The target was a DSP-PTPase phosphatase fused to an NAD+ kinase domain-containing protein from Cyanophyceae, possibly just one domain of it: MTENFKKISEEFSSGGQPTSDNLQELAAEGFKSVVSLRSSDEKGVLSDEQQQAEELGLRYLNVPLNPNEADALLVEQVVSEIAELPTPIFFHCGVGGRAGALALISLATQEKLSRDEVLQKAQELGINLEQPHLKQFLTNLT

The starting design was a 65-residue minibinder: QFRMVLRTLEQMLRILERRGNRRGVRLAIDLIRYIENARFRSAQEKRQFIRSARRAYDRIRRLAQ

This is the structural model for those sequences.
């Protein structure tokens, strides 16, 4: 009830801003990496999140993603960096919209999912198809 | 490789052409060719290439907004 975390695949999960207790739980559950898509000036950012994650033995990556503006080059960067992170990976932003979109994009890229497969998976997982990055990805997917 | 980025750049190029933005059109064409000619031996070289394309990509995106 308290978390809006989604399991996207065996390797990828997504959610909103984790609390310090959530980070401890992720580490205990066997997660290996955390990816934050928030910029440092967003309200409610955990200012020492990287330190907390690393103290728990989690790899940490922060790539700020604009919630309102798609950026295909940045998405390409994130997908490339994720390929070097140990799994399972937890993607997060503020409320989970950017994170769910990016986790699905990463899965689709790795598994070479068709547009229809991405649409079906988004529906099954409750991922917002109007999220700008996902919408652009689907438009470019052929 | 870079299919998603190239398709996005092509969309922005069409917008810039419709607006008659000749500098934007040139920038987009140049970046498309730069990406099409890219070759890498490693994931690290790919990431460095992505960083090298960032400034031009951002400029083109702002012009096409």
């Amino acid at each position: 009830m308290t978390e809006n975390f989604k399991k996207i695949s065996e390797e990828f999960s997504s959610g909103g801003q984790p609390t310090s207790d959530n980070l401890q739980e992720l580490a205990a559950e066997g997660f290996k990496s955390v990816v934050s898509l928030r910029s440092s000036d967003e309200k409610g950012v955990l200012s020492d999140e990287q330190q907390q994650a690393e103290e728990l033995g989690l790899r940490y990556l922060n790539v700020p993603l604009n919630p309102n503006e798609a950026d295909a080059l940045l998405v390409e960067q994130v997908v490339s960096e994720i390929a070097e992170l140990p799994t399972p990976i937890f993607f997060h932003c503020g409320v989970g919209g950017r994170a769910g979109a990016l986790a699905l994009i990463s899965l689709a890229t790795q598994e070479k999912l068709s547009r229809d497969e991405v649409l079906q998976k988004a529906q099954e997982l409750g991922i917002n198809l109007e999220q700008p990055h996902l919408k652009q990805f689907l438009t470019n997917l052929t | 490789q870079f299919r998603m980025v190239l398709r996005t750049l092509e969309q922005m190029l069409r917008i810039l052409e419709r607006r008659g933005n000749r500098r934007g059109v040139r920038l987009a064409i140049d970046l498309i060719r730069y990406i099409e000619n890219a070759r890498f031996r490693s994931a690290q070289e790919k990431r460095q290439f992505i960083r090298s394309a960032r400034r031009a990509y951002d400029r083109i995106r702002r012009l096409a907004q």

The site lay mostly on helices. The target's hydrophobic Ala72 and Leu73 sat among the acidic Glu69, Asp71, Glu76, Glu81 and Glu84, with Phe137 and Asn140 nearby. From the binder's first helix, Met4 rested against the Phe137 region, while Thr8 and Gln11 hydrogen-bonded to target Asn140. Its third helix laid Ile50 and Tyr57 against target Leu73 and met the acidic residues with Lys46, Arg47, Arg54 and Arg61.

All structures and binding effects here are model predictions, and experiments might show something different. Each trial modified the current lead, meaning the best design up to that point.

The first trial put phenylalanine in place of Lys46, in the binder's third helix, and was predicted to diminish binding. The lysine had formed a salt bridge with target Glu76, whereas the uncharged ring leaned on target Ser80. Binder Arg47 also lost its bridge to target Glu84, and Ile50 its contact with Glu76, so the cost may have been spread along the helix. The starting design remained the current lead.

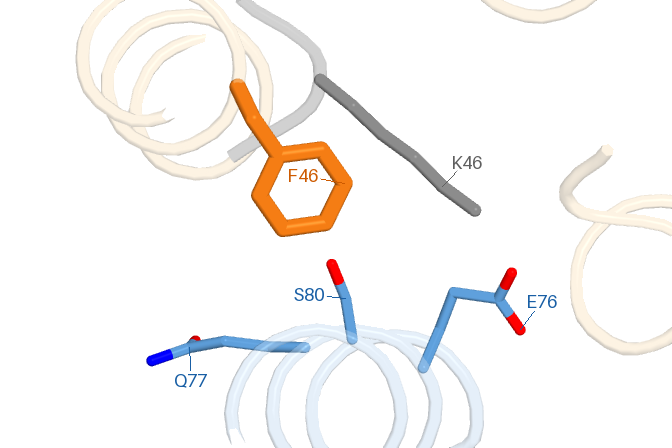
Phenylalanine in place of Lys46, with the old side chain gray, the new one orange, and target Glu76, Gln77 and Ser80 blue. Here and below, any dashes link polar atoms that lie close in one sampled model; the text goes by what most predictions agree on, which may be fewer bonds.

Tyrosine in place of Arg54, farther along that helix, was computed to be strongly unfavorable. The arginine had paired with target Asp71 while lying against Leu73, and the variant could not be placed reliably on the target. A rigid, neutral ring was probably a poor replacement for a long, positively charged side chain.

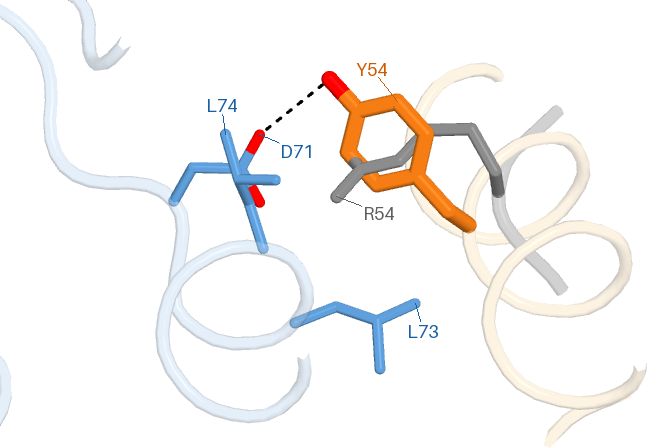
Tyrosine in place of Arg54, near target Asp71, Leu73 and Leu74.

Next came valine in place of Thr8 and methionine in place of Ala53, together predicted to boost binding. In the first helix, Val8 traded a hydrogen bond to target Asn140 for packing against Ala72 and Gln136. In the third, Met53 settled on target Leu73, which alanine had scarcely reached. Binder Met4 lost contact with target Leu141. The new nonpolar packing plausibly helped, though neither substitution could be credited alone. This became the current lead.

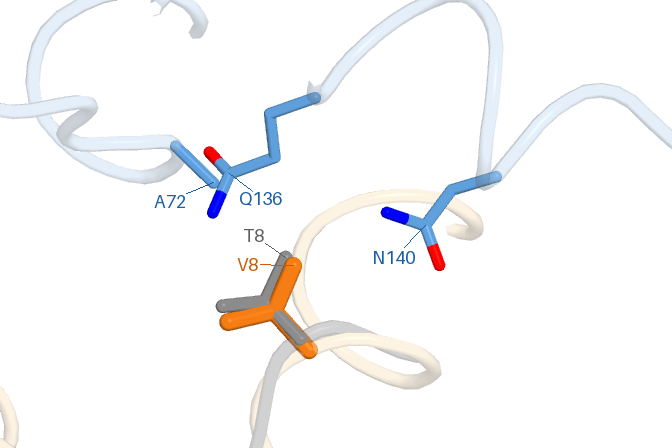
Valine in place of Thr8, with target Ala72, Gln136 and Asn140.

Aspartate in place of Met53 was predicted to be tolerated, leaving binding about the same. Both side chains lay against target Leu73 despite their different chemistry, suggesting that this position did not specifically need a long hydrophobic residue. Methionine stayed.

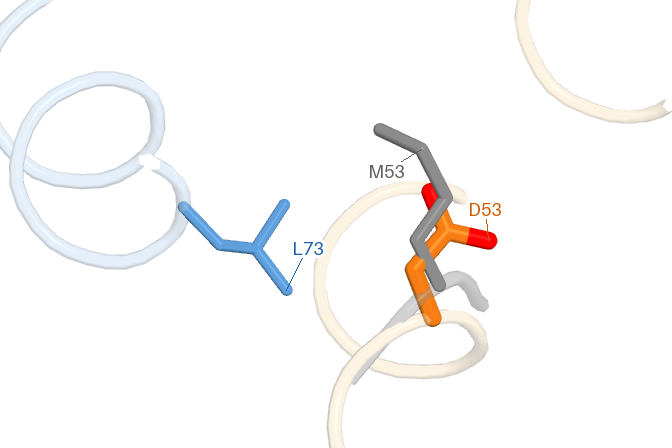
Aspartate in place of Met53, beside target Leu73.

A trial combining lysine in place of Arg54 with valine in place of Gln65 was computed to be unfavorable. The shorter Lys54 made no salt bridge to target Asp71 and only grazed Leu73 and Leu74. At the binder's tail, valine could not reproduce glutamine's hydrogen bond to target Glu69. Binder Arg61 also lost its bond to the backbone of target Ala70. These losses apparently outweighed Met4's renewed contact with target Leu141, and the pair was dropped.

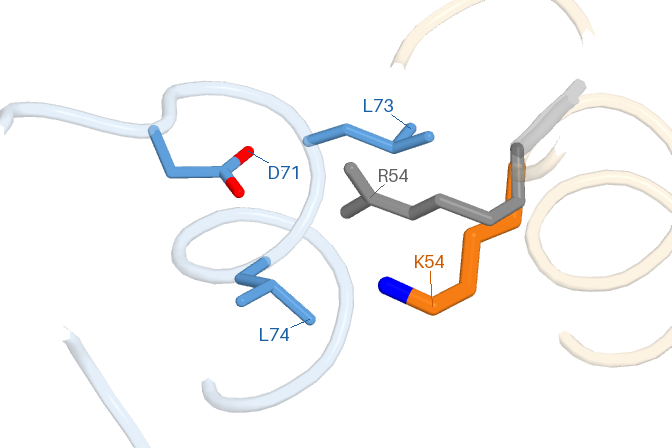
Lysine in place of Arg54, with target Asp71, Leu73 and Leu74.

Histidine in place of Ile50 and phenylalanine in place of Tyr57 were predicted to be highly damaging. His50 hydrogen-bonded to target Gln77 but gave up isoleucine's packing there and on Leu73. Phe57 still met Leu73 but lacked the hydroxyl that had bonded to the backbone of target Ala72. Target Glu76 gained backbone hydrogen bonds from binder Arg3 and Val5 while losing Phe2 and Lys46, and Val5 left Ala72. Either substitution could have driven the decline.

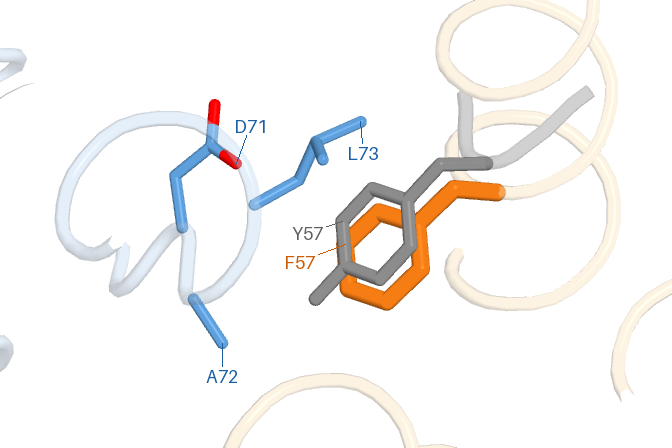
Phenylalanine in place of Tyr57, near target Asp71, Ala72 and Leu73.

On its own, valine in place of Ile50 was predicted to diminish binding. Isoleucine had rested against target Leu73 and Gln77, while valine, one carbon smaller, only brushed them. Since both residues are branched and hydrophobic, reach seemed to be the difference. Isoleucine was kept.

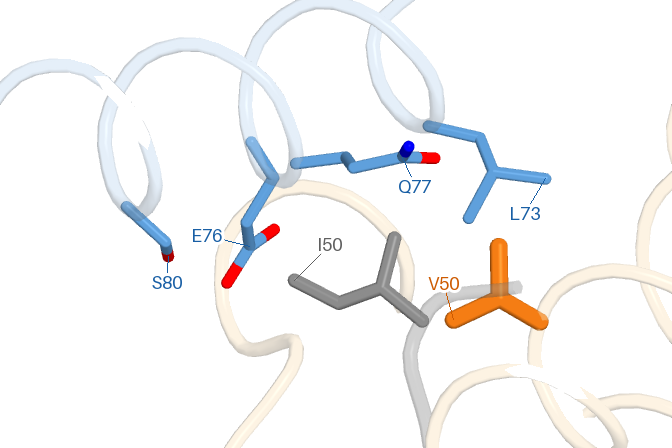
Valine in place of Ile50, with target Leu73, Glu76, Gln77 and Ser80.

Back in the first helix, phenylalanine in place of Met4 was computed to be favorable. Methionine had contacted target Phe137 and Asn140, and the ring kept these while adding Ala72, Val75 and Gln136. Its broad face probably suited this partly hydrophobic surface spanning two target helices. Binder Val8 also picked up target Asn140, and the gain came despite Lys46 losing its bridge to target Glu76. The variant became the current lead.

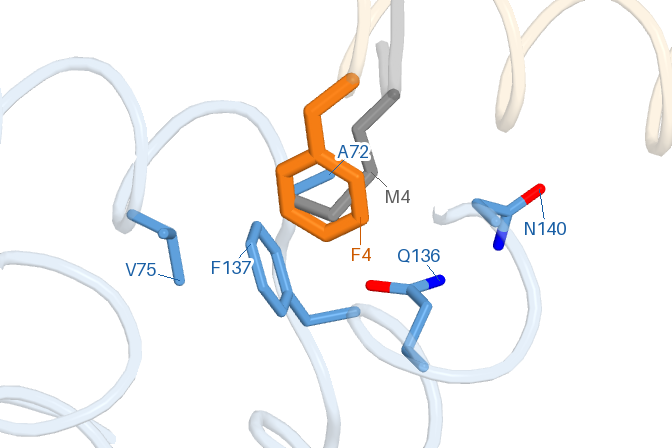
Phenylalanine in place of Met4, among target Ala72, Val75, Gln136, Phe137 and Asn140.

Methionine in place of Phe4, now with serine in place of Ala56, was computed to be roughly neutral. Met4 covered target Phe137, Asn140 and Leu141, and binder Lys46 recovered its bridge to target Glu76. Neither residue at binder position 56 touched the target consistently. The contacts did not settle why the reversal cost so little, which tempered the case for the ring. The current lead kept Phe4 and Ala56.

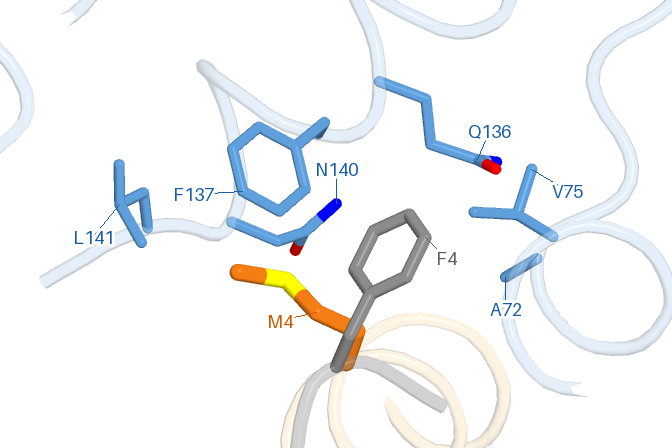
Methionine in place of Phe4, with target Ala72, Val75, Gln136, Phe137, Asn140 and Leu141.

Proline in place of Arg3, with lysine in place of both Arg54 and Gln65, was predicted to diminish binding sharply. This time Lys54 preserved the contacts with target Asp71 and Leu73, and Lys65 turned a hydrogen bond with target Glu69 into a salt bridge. Pro3 skimmed target Glu76, where arginine had made no lasting contact. Although binder Phe4 and Val5 gained contacts, Ile50 came away from target Leu73 and Gln77, and Arg47 stopped packing against Glu81. A loosened third helix may explain the result, but no single substitution could be blamed.

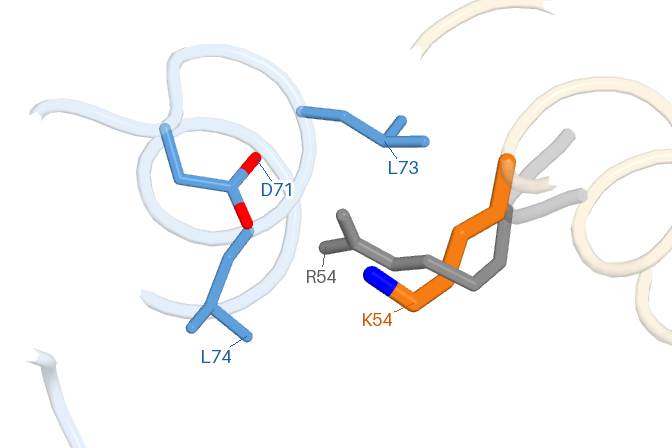
Lysine in place of Arg54, alongside target Asp71, Leu73 and Leu74.

Isoleucine in place of Val5 plus arginine in place of Val8 was predicted to be severely damaging. Val5 had sat against target Ala72 and Glu76, and Val8 against Ala72, Gln136 and Asn140. No trustworthy arrangement emerged for the variant, so crowding by the larger side chains was only a possible explanation.

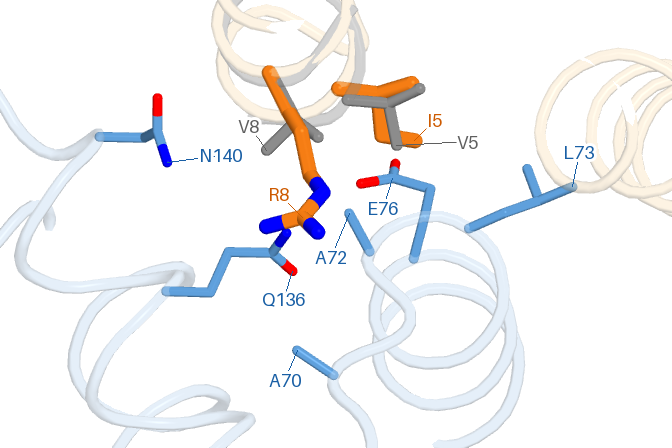
Arginine in place of Val8 and isoleucine in place of Val5, overlaid on the earlier design's pose, with target Ala70, Ala72, Leu73, Glu76, Gln136 and Asn140.

Valine in place of Arg47 and glutamate in place of Gln65 were predicted to be tolerated, with little net change. Val47 stayed against target Glu81 but lost the salt bridge to Glu84, which binder Ala43 now touched. Glu65 replaced a hydrogen bond with a like charge near target Glu69. Charge at these outer positions appeared to matter little, perhaps because water screened it. Neither substitution was adopted.

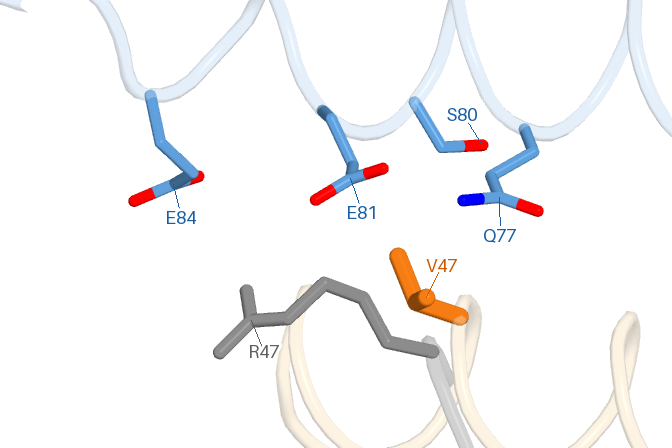
Valine in place of Arg47, near target Gln77, Ser80, Glu81 and Glu84.

With leucine in place of Phe2, in the binder's opening loop, predicted binding was essentially unchanged. Leucine lay against target Glu76 as the ring had, and binder Val5 gained contact with target Leu73. An aromatic residue seemed unnecessary here, though Phe2 was retained.

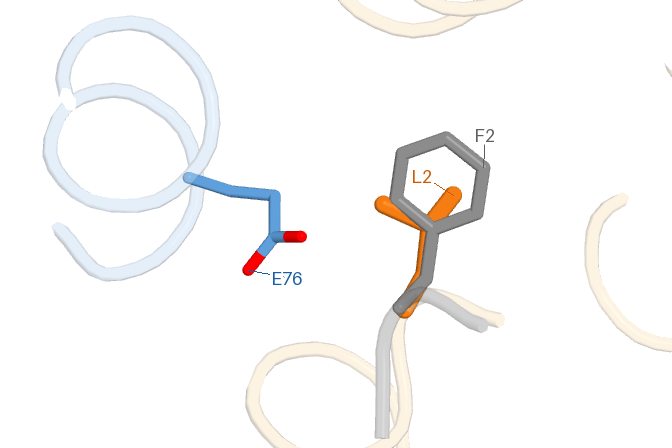
Leucine in place of Phe2, beside target Glu76.

Another trial put valine in place of Phe2, serine in place of Phe4 and asparagine in place of Arg7, and was computed to be very unfavorable. In the current lead, Phe2 had met target Glu76, Phe4 had spanned the patch from Ala72 to Phe137, and Arg7 had touched target Asn140 and hydrogen-bonded to Thr142. The variant's position was uncertain, plausibly because shrinking all three removed too much of the surface holding this end of the binder.

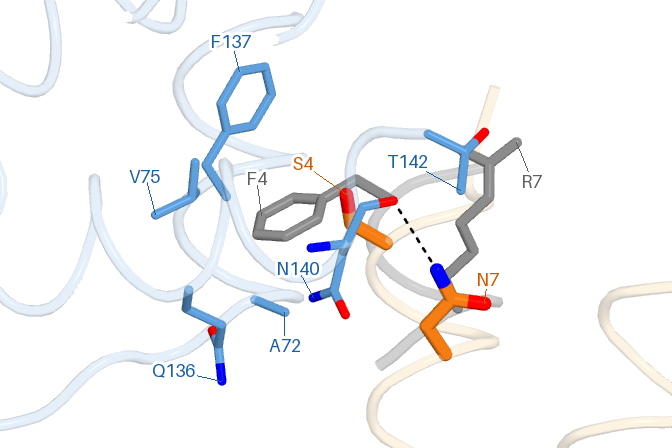
Serine in place of Phe4 and asparagine in place of Arg7, with target Ala72, Val75, Gln136, Phe137, Asn140 and Thr142.

Glycine in place of Arg7, methionine in place of Lys46 and valine in place of Ile50 were together predicted to be damaging. Gly7 lost target Thr142 and hardly reached Asn140. Met46 exchanged a faint contact with target Glu76 for packing on Ser80, while Val50 held Leu73 and Gln77 but not Glu76. Binder Arg61 also lost its bridge to target Asp71. The shorter side chains, and glycine's tendency to weaken helices, may have contributed.

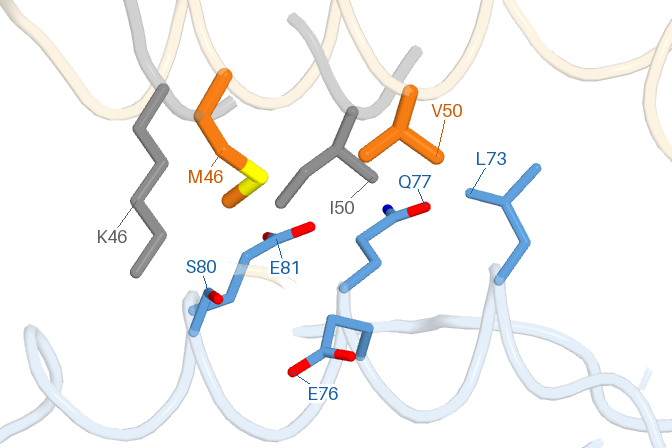
Valine in place of Ile50 and methionine in place of Lys46, near target Leu73, Glu76, Gln77, Ser80 and Glu81.

The combination of tyrosine in place of Gln11, proline in place of Ile50 and aspartate in place of Arg61 was predicted to diminish binding greatly. It yielded no dependable model of the complex. Gln11 had only skirted target Thr139 and Asn140, but Ile50 had lain against Leu73, Glu76 and Gln77, and Arg61 had bridged to target Glu69 and Asp71. Proline could have distorted the third helix, and aspartate would likely have been repelled by that acidic loop.

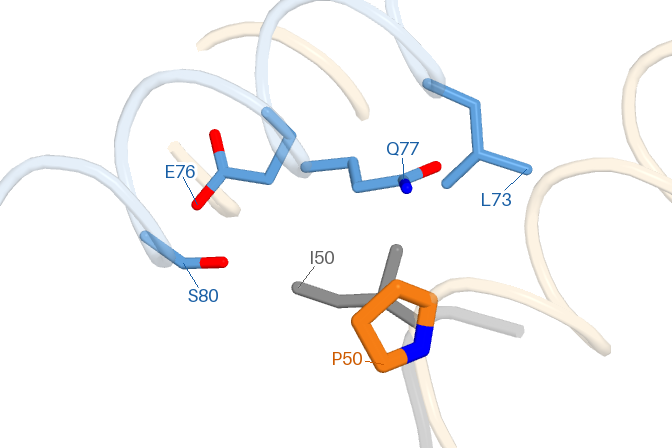
Proline in place of Ile50, overlaid on the earlier design's pose, with target Leu73, Glu76, Gln77 and Ser80.

Asparagine in place of Gln11, arginine in place of Ala43 and phenylalanine in place of Lys46 were predicted to be advantageous. All three old residues had made only glancing contact. Asn11 now hydrogen-bonded to target Asn140, and Phe46 spread across target Gln77, Ser80 and Glu81, although Arg43 approached the like-charged target Arg59. Elsewhere, binder Val5 gained a backbone bond to target Glu76, Arg47 a bridge to Glu81 and Tyr57 packing on Ala72, while Ile50 lost Leu73 and Arg61 its bond to Ala70. Phe46 alone had been unfavorable in the starting design, so either its setting mattered or its companions supplied the gain. All three entered the current lead.

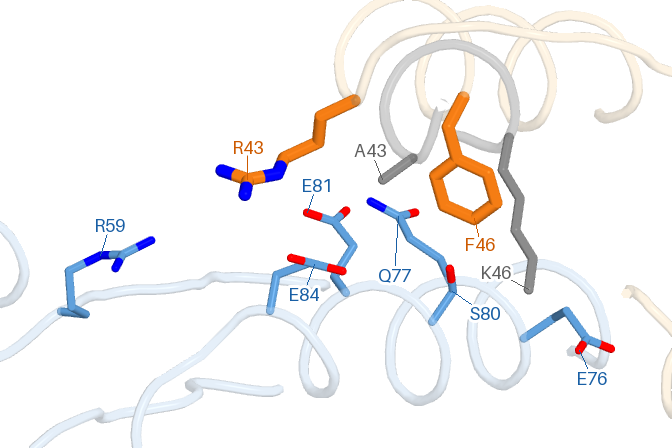
Phenylalanine in place of Lys46 and arginine in place of Ala43, with target Arg59, Glu76, Gln77, Ser80, Glu81 and Glu84.

Tyrosine in place of Met53 was computed to be markedly unfavorable. It still touched target Leu73, but binder Tyr57 lost its packing on target Ala72. Given the earlier tolerance of aspartate, the bulky ring may have crowded its neighbor, though the contacts did not fully explain so large a drop.

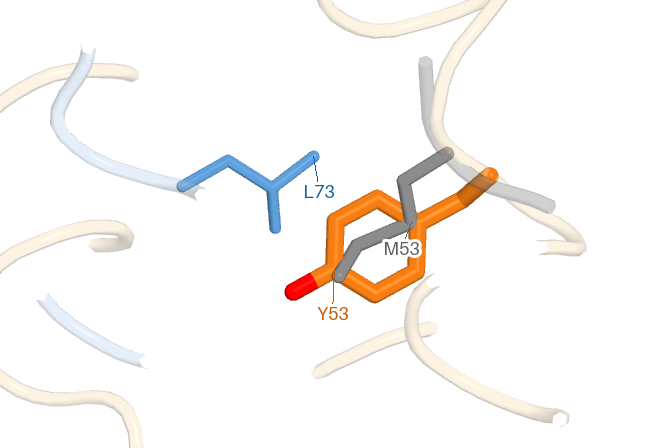
Tyrosine in place of Met53, beside target Leu73.

Isoleucine in place of Arg7 was predicted to be very damaging. Arginine had rested on target Asn140, whereas isoleucine made only a faint contact with target Gln77, in another part of the site. That suggested the binder had shifted, for reasons the contacts left unclear. Arg7 stayed.

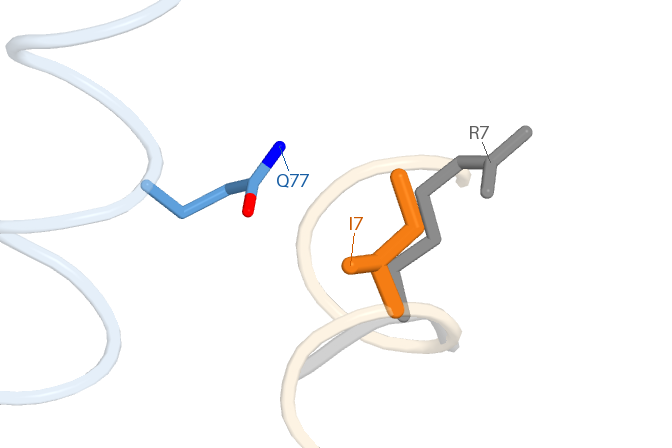
Isoleucine in place of Arg7, with the old binder overlaid on the new pose, near target Gln77.

The best design overall carried Phe4, Val8, Asn11, Arg43, Phe46 and Met53, and was predicted to bind far better than the start: QFRFVLRVLENMLRILERRGNRRGVRLAIDLIRYIENARFRSRQEFRQFIRSMRRAYDRIRRLAQ

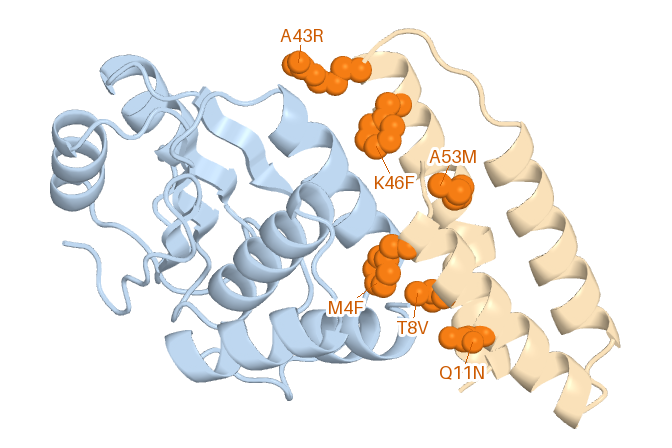
The whole final complex, with the target pale blue, the binder pale orange, and side chains that differ from the start as orange spheres.

The predictions favored a binder that packed two helices around target Ala72 and Leu73. On the first helix, that meant a large hydrophobic residue at position 4, with phenylalanine ahead of methionine in the direct comparison, and a compact valine at 8. Arg7 and Asn11 accompanied them at target Asn140. On the third helix, the favored set was isoleucine at 50, tyrosine at 57 bonding to the backbone of target Ala72, and arginines at 54 and 61 facing target Asp71 and Glu69. Phenylalanine at 46 was favored only in combination.

Binder positions 2, 47 and 65 looked more permissive, and 53 accepted methionine or aspartate but not tyrosine. The predictions argued against shortening Ile50 or replacing Arg7 or Arg54. They also disfavored combinations that put a small polar residue at 4, larger residues at 5 and 8, proline in a helix, or a negative charge at 61.